# Designing a nanobody against a Bacillus group-specific protein

The target was a Bacillus protein annotated as a group-specific protein, or possibly one domain of it. The site lay mainly along a helical surface, with some strand and loop residues beside it. All structures and binding changes described here were predicted by a computational model, and none was observed experimentally.

Target sequence: MTTPQELRALADDKKKMEGDIFASSMIKEIEIEMIEKANAGNYELKIQANSGLNRDNWLTEPHLYNALISKLKNSGFEISHSDDMRDGTYMIIKW

Starting nanobody, 118 residues: ELQLVESGGGLVQAGGSLTVSCAASGRSISTFHLGWSRQAPGKERELVAVILFDGETFYADTVKGRFTISRDNAKNTLYLQMNSLKPEDTAMYYCAAWRPLRGGKEYWGQGTQVTVSG

Predicted starting complex, target first:
């Protein structure tokens, strides 16, 4: 009979896979934009958490958000957030 | 608008091989992440394989070592080579394209049926 521990491990493995794919896909797109900003003489990139109904999920889904933030912080970037009443929440990547 | 059309599905014996293709039109796939998902009757859709725009790949544990995802940006086509097929691989296979940073919709094909017998 499958144990609670075995069931939790299956769910954890799935969440880890989702986080890894999300973070890897986001990093590749983020890197392109960071290079563009740096070439223009900037020291930061703002990434809007989209305001659409189904577009805010990664900010409110810890396994996705934490996977992304860990990769950015491990690479030496500083991460912060800001809110704009009109445009919503931003993640800010600084170098 | 990006449009995706799967093909190459069919009936195959267990232990056999099959390649399914996803032809894209309307836009280049070169800046998109691509993937294959599958859904068997009465089950939830599950991710099978992903290939990012730079070629990095991810596979579900159930297909790792047996399936190979690839992309040909010049032909605007995504492929899934399926080897050592099992009856539990029987499903409708869907291709997808997305770009999470820039928002926008995920694009999906209509699916191609793969049936593994024996």
């Amino acid at each position: 009979m499958t144990t609670p521990q075995e069931l939790r491990a299956l769910a954890d493995d799935k969440k880890k896979m989702e986080g890894d794919i999300f973070a890897s896909s986001m990093i590749k797109e983020i890197e392109i934009e960071m290079i563009e900003k740096a070439n223009a003489g900037n020291y930061e990139l703002k990434i809007q958490a989209n305001s659409g109904l189904n577009r805010d999920n990664w900010l409110t889904e810890p396994h996705l958000y934490n996977a992304l933030i860990s990769k950015l912080k491990n690479s030496g970037f500083e991460i912060s957030h800001s809110d704009d009443m009109r445009d919503g929440t931003y993640m800010i990547i600084k170098w | 608008e990006l449009q995706l059309v799967e093909s190459g599905g069919g009936l195959v014996q267990a232990g056999g091989s099959l390649t399914v293709s996803c032809a894209a039109s309307g836009r280049s796939i070169s800046t998109f992440h691509l993937g294959w998902s599958r859904q068997a009757p009465g089950k939830e859709r599950e991710l099978v394989a992903v290939i990012l725009f730079d070629g990095e790949t991810f596979y579900a544990d159930t297909v790792k070592g047996r399936f190979t995802i690839s992309r040909d940006n010049a032909k605007n086509t995504l492929y899934l080579q399926m080897n050592s097929l099992k009856p539990e691989d029987t499903a409708m296979y869907y291709c997808a394209a997305w770009r999470p940073l820039r928002g926008g919709k995920e694009y999906w094909g209509q699916g191609t049926q793969v049936t593994v017998s024996g």

Numbering runs sequentially along each chain, without an antibody scheme. The nanobody's three binding loops shared the site: CDR2 covered the stretch from target Asp20 to Lys28, CDR1 met Ser25 and Glu29, and CDR3 reached as far as Glu33 and Ile47. Each trial edited the best nanobody so far, called the template, and only improvements were carried forward.

1. Glutamine in place of His33, in CDR1, had an unfavorable predicted effect on binding. Both side chains rested against target Ser25 and hydrogen-bonded to its backbone, but only histidine also bonded to target Glu29. That missing bond probably explained the cost.

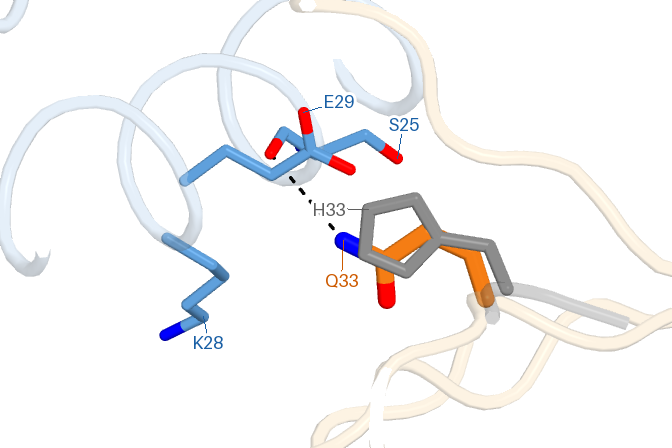
Glutamine (orange) in place of His33 (gray), with target Ser25, Lys28 and Glu29 in blue. These views use one predicted model apiece and draw its polar contacts as dashes; the text follows the consensus of the predictions, so the two can differ.

2. Arginine in place of Glu56, in CDR2, amounted to a steep downgrade in modelled binding. The glutamate had lain against target Lys28 and formed a salt bridge with it. The variant could not be placed reliably, plausibly because an attractive pair had become two positive charges.

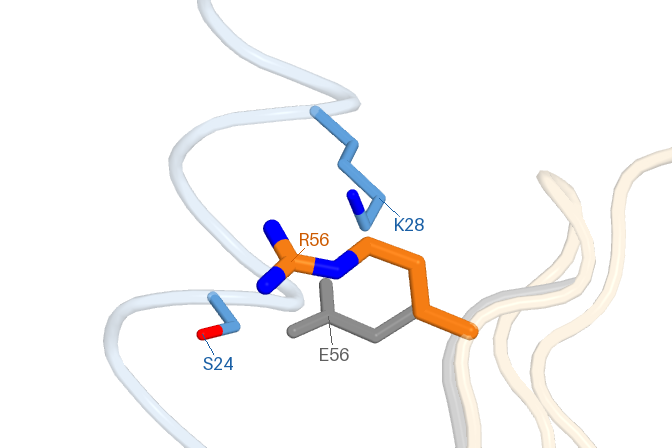
Arginine in place of Glu56, overlaid on the template's pose, with target Ser24 and Lys28.

3. Putting glutamate in place of Leu52, in CDR2, severely compromised predicted affinity. Leucine had nestled against target Ser24, Ser25 and Lys28, and no dependable arrangement emerged without it. Burying a charge there was probably costly, even near a lysine.

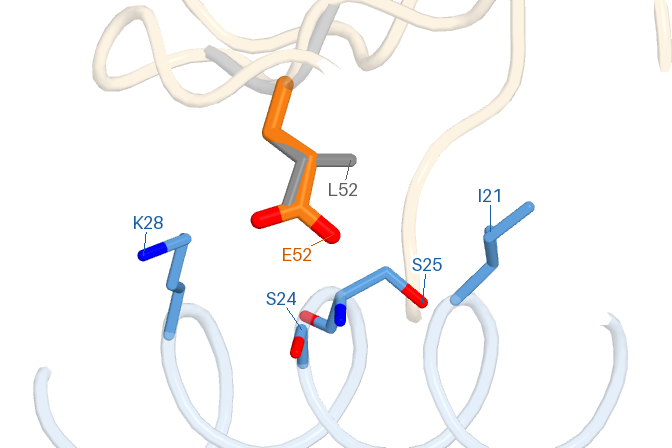
Glutamate in place of Leu52, overlaid on the template's pose, with target Ile21, Ser24, Ser25 and Lys28.

4. With proline in place of Leu52, computed affinity decreased sharply. The nanobody's position on the target became uncertain. Proline's short ring probably could not cover the surface leucine had, and it may also have distorted the CDR2 backbone.

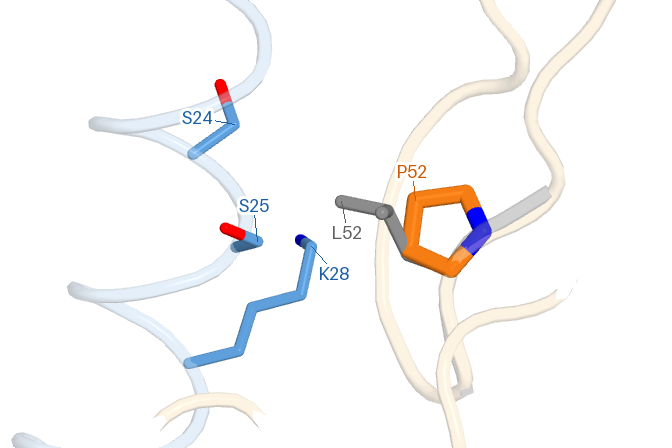
Proline in place of Leu52, overlaid on the template's pose, with target Ser24, Ser25 and Lys28.

5. Isoleucine in place of Leu101, in CDR3, was unfavorable for predicted binding. Leucine had touched target Met26, Glu29, Ile30, Glu33 and Ile47, whereas isoleucine kept only the contact and backbone hydrogen bond with Glu29. Elsewhere, nanobody Glu56 lost its packing against target Lys28, and nanobody Asp61 approached the likewise negative target Asp13. Branching nearer the backbone may have shifted the whole fit.

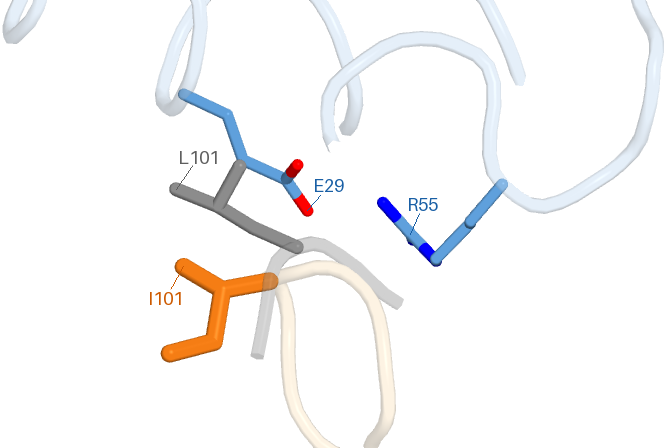
Isoleucine in place of Leu101, with the template overlaid on the new pose, beside target Glu29 and Arg55.

6. Tyrosine in place of Leu52 was a major downgrade to expected binding. No trustworthy complex was obtained, but the aromatic ring was probably too bulky for leucine's space against target Ser24, Ser25 and Lys28.

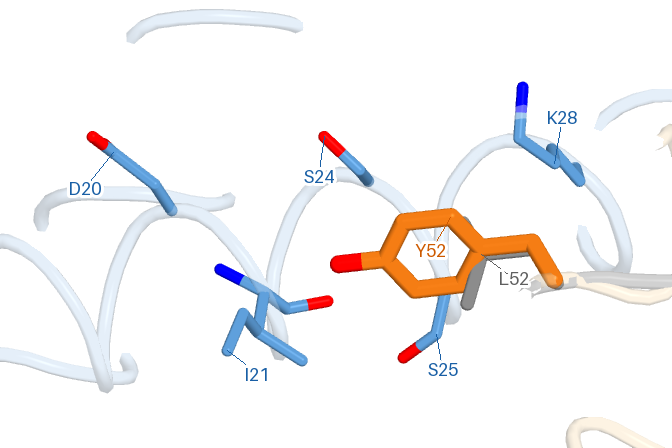
Tyrosine in place of Leu52, overlaid on the template's pose, with target Asp20, Ile21, Ser24, Ser25 and Lys28.

7. Putting tyrosine in place of Glu56 greatly weakened predicted affinity. The model found no convincing placement. An uncharged ring could not reproduce the salt bridge to target Lys28, which suggested that this position needed a negative charge.

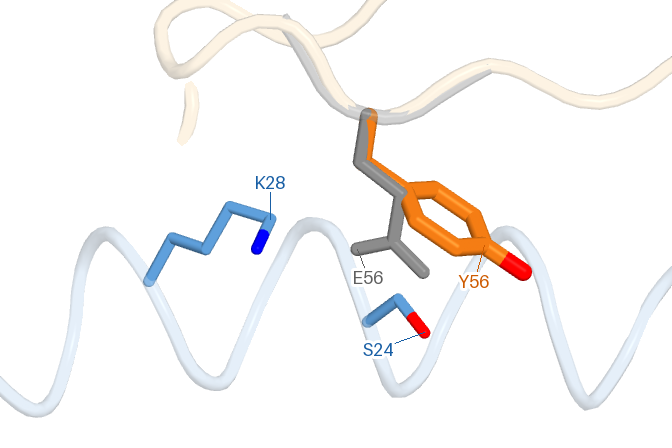
Tyrosine in place of Glu56, overlaid on the template's pose, with target Ser24 and Lys28.

8. With proline in place of Phe58, in CDR2, modelled affinity fell steeply. The phenyl ring had covered target Asp20, Ile21 and Ser24, and the variant had no well-defined binding geometry. Lost surface coverage, a strained backbone or both could have been responsible.

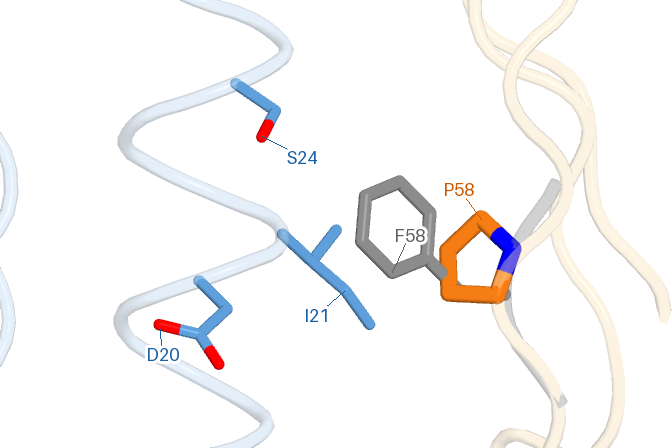
Proline in place of Phe58, overlaid on the template's pose, with target Asp20, Ile21 and Ser24.

9. Glutamate in place of Arg99, in CDR3, had an unfavorable effect on computed binding. Arginine had only grazed target Glu29, and glutamate merely brushed target Leu53. However, nanobody His33 lost its bond to the target Ser25 backbone, and CDR3 lost some packing on target Met26 and Ile30. Nanobody Leu47 gained contact with target Met17, while nanobody Asp61 again neared target Asp13. An acid near target Glu29 may have unsettled the loop.

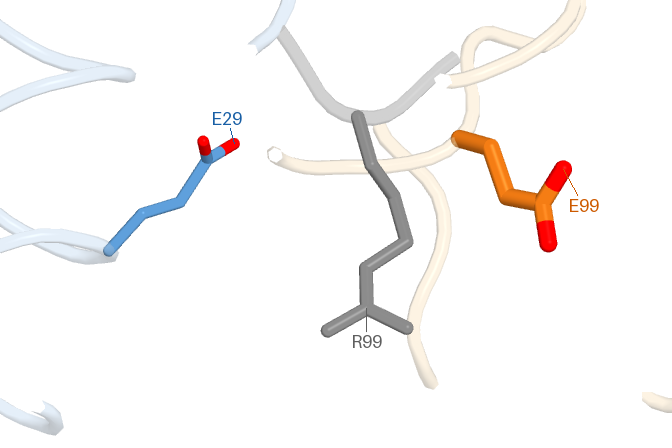
Glutamate in place of Arg99, with target Glu29.

10. Histidine in place of Arg102, in CDR3, was an upgrade to predicted binding and entered the template. A salt bridge with target Glu33 gave way to glancing contacts with Glu29 and Glu33, while nanobody Phe53 gained packing against target Glu29. Those contacts did not clearly explain the improvement.

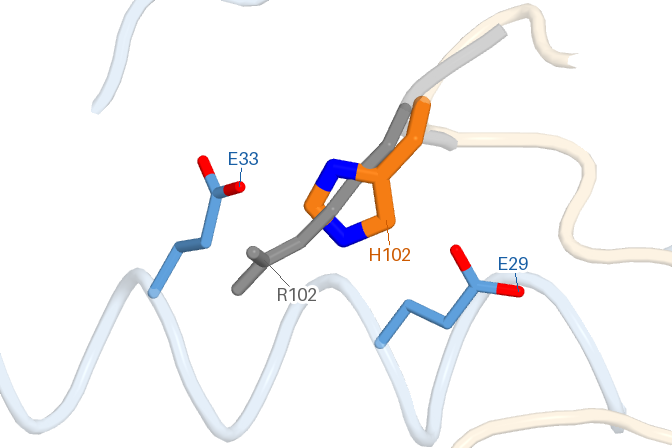
Histidine in place of Arg102, with target Glu29 and Glu33.

11. Putting isoleucine in place of Leu52 compromised expected affinity. It still met target Ser25 and Lys28 but no longer reached Ser24, and nanobody Glu56 lost its packing against target Lys28. Since the two isomers are similarly hydrophobic, shape was the likely difference.

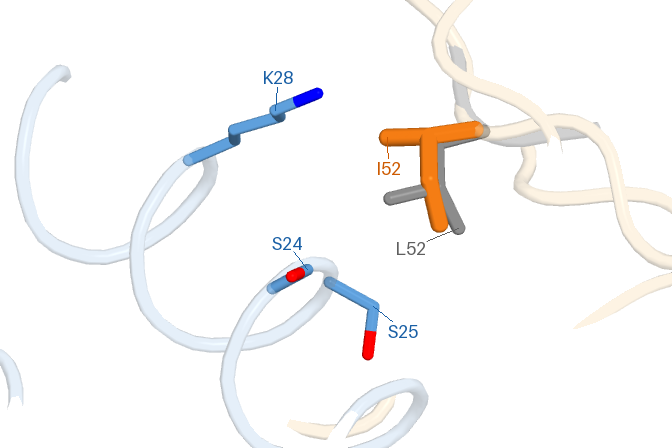
Isoleucine in place of Leu52, with target Ser24, Ser25 and Lys28.

12. With leucine in place of His33, predicted affinity decreased greatly. The complex could not be modelled with confidence. Leucine's side chain could make neither of histidine's hydrogen bonds, to target Ser25 and Glu29, which may explain why it cost more than glutamine had.

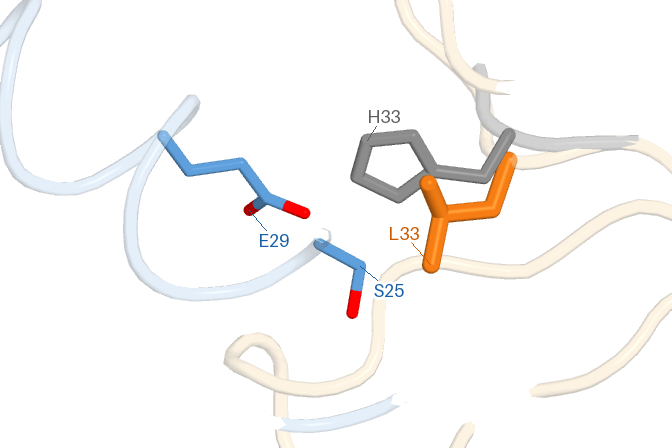
Leucine in place of His33, overlaid on the template's pose, with target Ser25 and Glu29.

13. Asparagine in place of Arg99 was strongly unfavorable for modelled binding. The light touch on target Glu29 disappeared, with no consistent contact replacing it. Nanobody His33 lost its bond to target Ser25, nanobody Phe53 came away from target Glu29 and Ile32, and nanobody Asp61 approached target Asp13. Arginine seemed to support the interface indirectly.

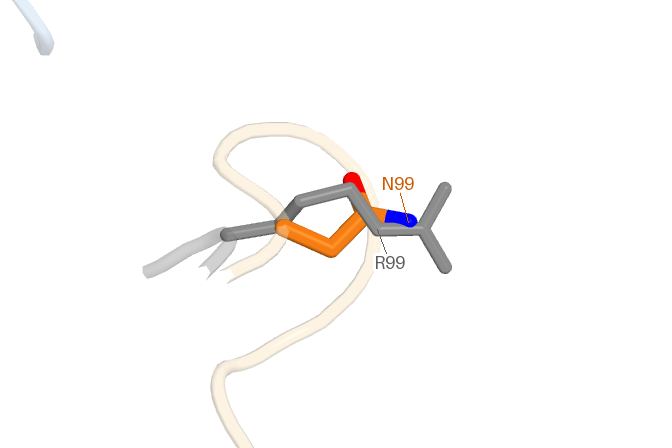
Asparagine in place of Arg99, with the template overlaid on the new pose.

14. Serine in place of Pro100, in CDR3, upgraded computed binding and joined His102 in the template. Proline had leaned on target Ser25, Met26 and Glu29. Serine touched target Phe22 and Met26, hydrogen-bonded to Ser25, and bonded through its backbone to Glu29. Nanobody His102 also gained a hydrogen bond to target Glu33, although nanobody His33 lost its bond to target Ser25. Serine's hydroxyl and backbone NH, both absent from proline, probably suited this polar patch.

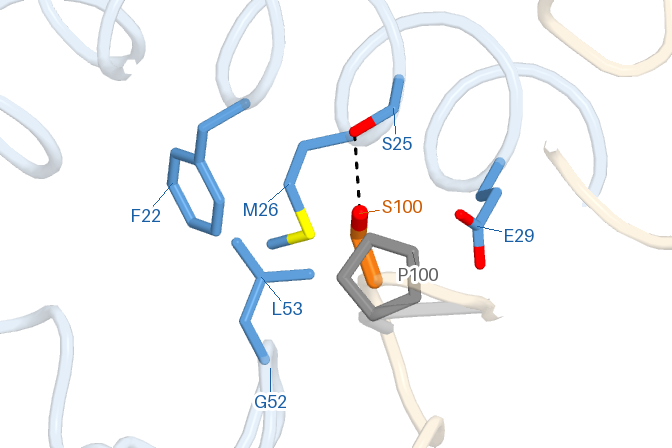
Serine in place of Pro100, with target residues including Phe22, Ser25, Met26 and Glu29.

15. Putting lysine in place of Arg99 left predicted affinity about the same, so the template kept arginine. Each only skimmed target Glu29. A long, positive side chain appeared to be enough here.

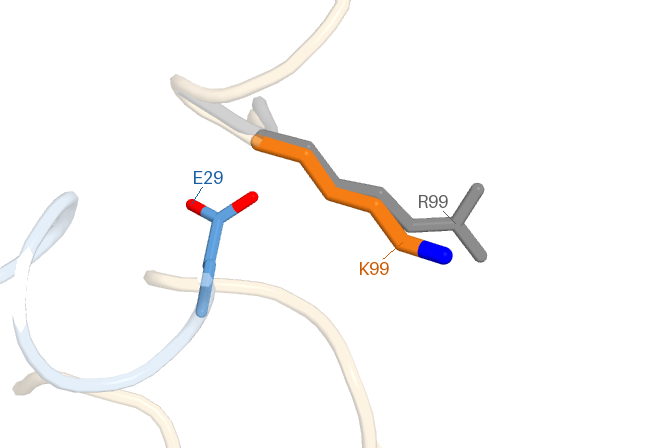
Lysine in place of Arg99, with target Glu29.

16. With serine in place of Leu101, expected affinity was roughly maintained, and leucine stayed. Serine gave up target Ile30, Glu33 and Ile47 but kept the contacts with Met26 and Glu29, including the backbone bond. An additional hydrogen bond to target Glu29 may have offset the lost packing, a compensation that isoleucine had lacked.

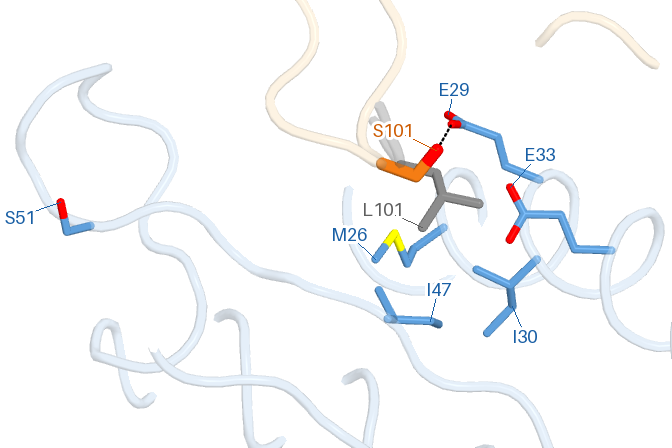
Serine in place of Leu101, with target residues including Met26, Glu29, Ile30, Glu33 and Ile47.

17. Arginine in place of His102 was unfavorable for predicted binding. Histidine's hydrogen bond and packing with target Glu33 became a salt bridge, and nanobody Glu106 formed another with target Arg55. Histidine's closer fit may have been worth more, since charged groups must shed water to pair.

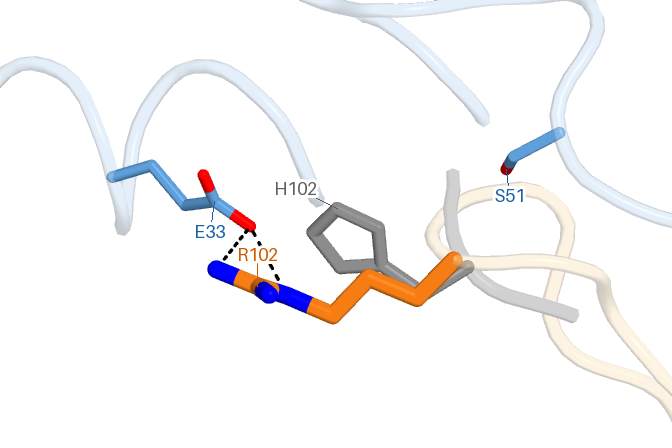
Arginine in place of His102, with target Glu33 and Ser51.

The best design carried serine in place of Pro100 and histidine in place of Arg102. It was predicted to bind far better than the starting nanobody, with a confidently modelled interface.

Final nanobody: ELQLVESGGGLVQAGGSLTVSCAASGRSISTFHLGWSRQAPGKERELVAVILFDGETFYADTVKGRFTISRDNAKNTLYLQMNSLKPEDTAMYYCAAWRSLHGGKEYWGQGTQVTVSG

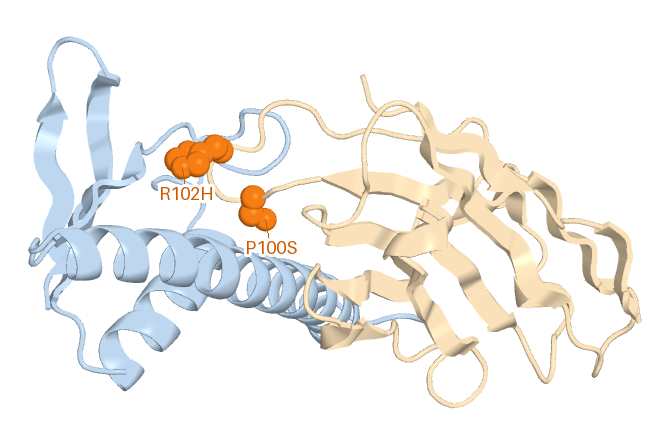
The final complex, with the target in pale blue, the nanobody in pale orange, and its Ser100 and His102 side chains as orange spheres.

For this target, the predictions favored a CDR2 combining close nonpolar packing with negative charge. Nanobody Val50, Leu52, Phe53 and Phe58 lined the helix, while Asp54 and Glu56 paired with target Lys28. Position 52 preferred leucine to every alternative tried, even isoleucine.

Around target Ser25, Glu29 and Glu33, the predictions favored hydrogen-bonding partners: nanobody His33, Ser100 and His102. Position 101 accepted either leucine's broad packing or serine's extra bond, and position 99 wanted arginine or lysine despite making little contact. The edits to avoid were those that removed the acid at 56, the histidine's bonds at 33 or the positive charge at 99, along with proline at 52 or 58, isoleucine at 101 and a return to arginine at 102.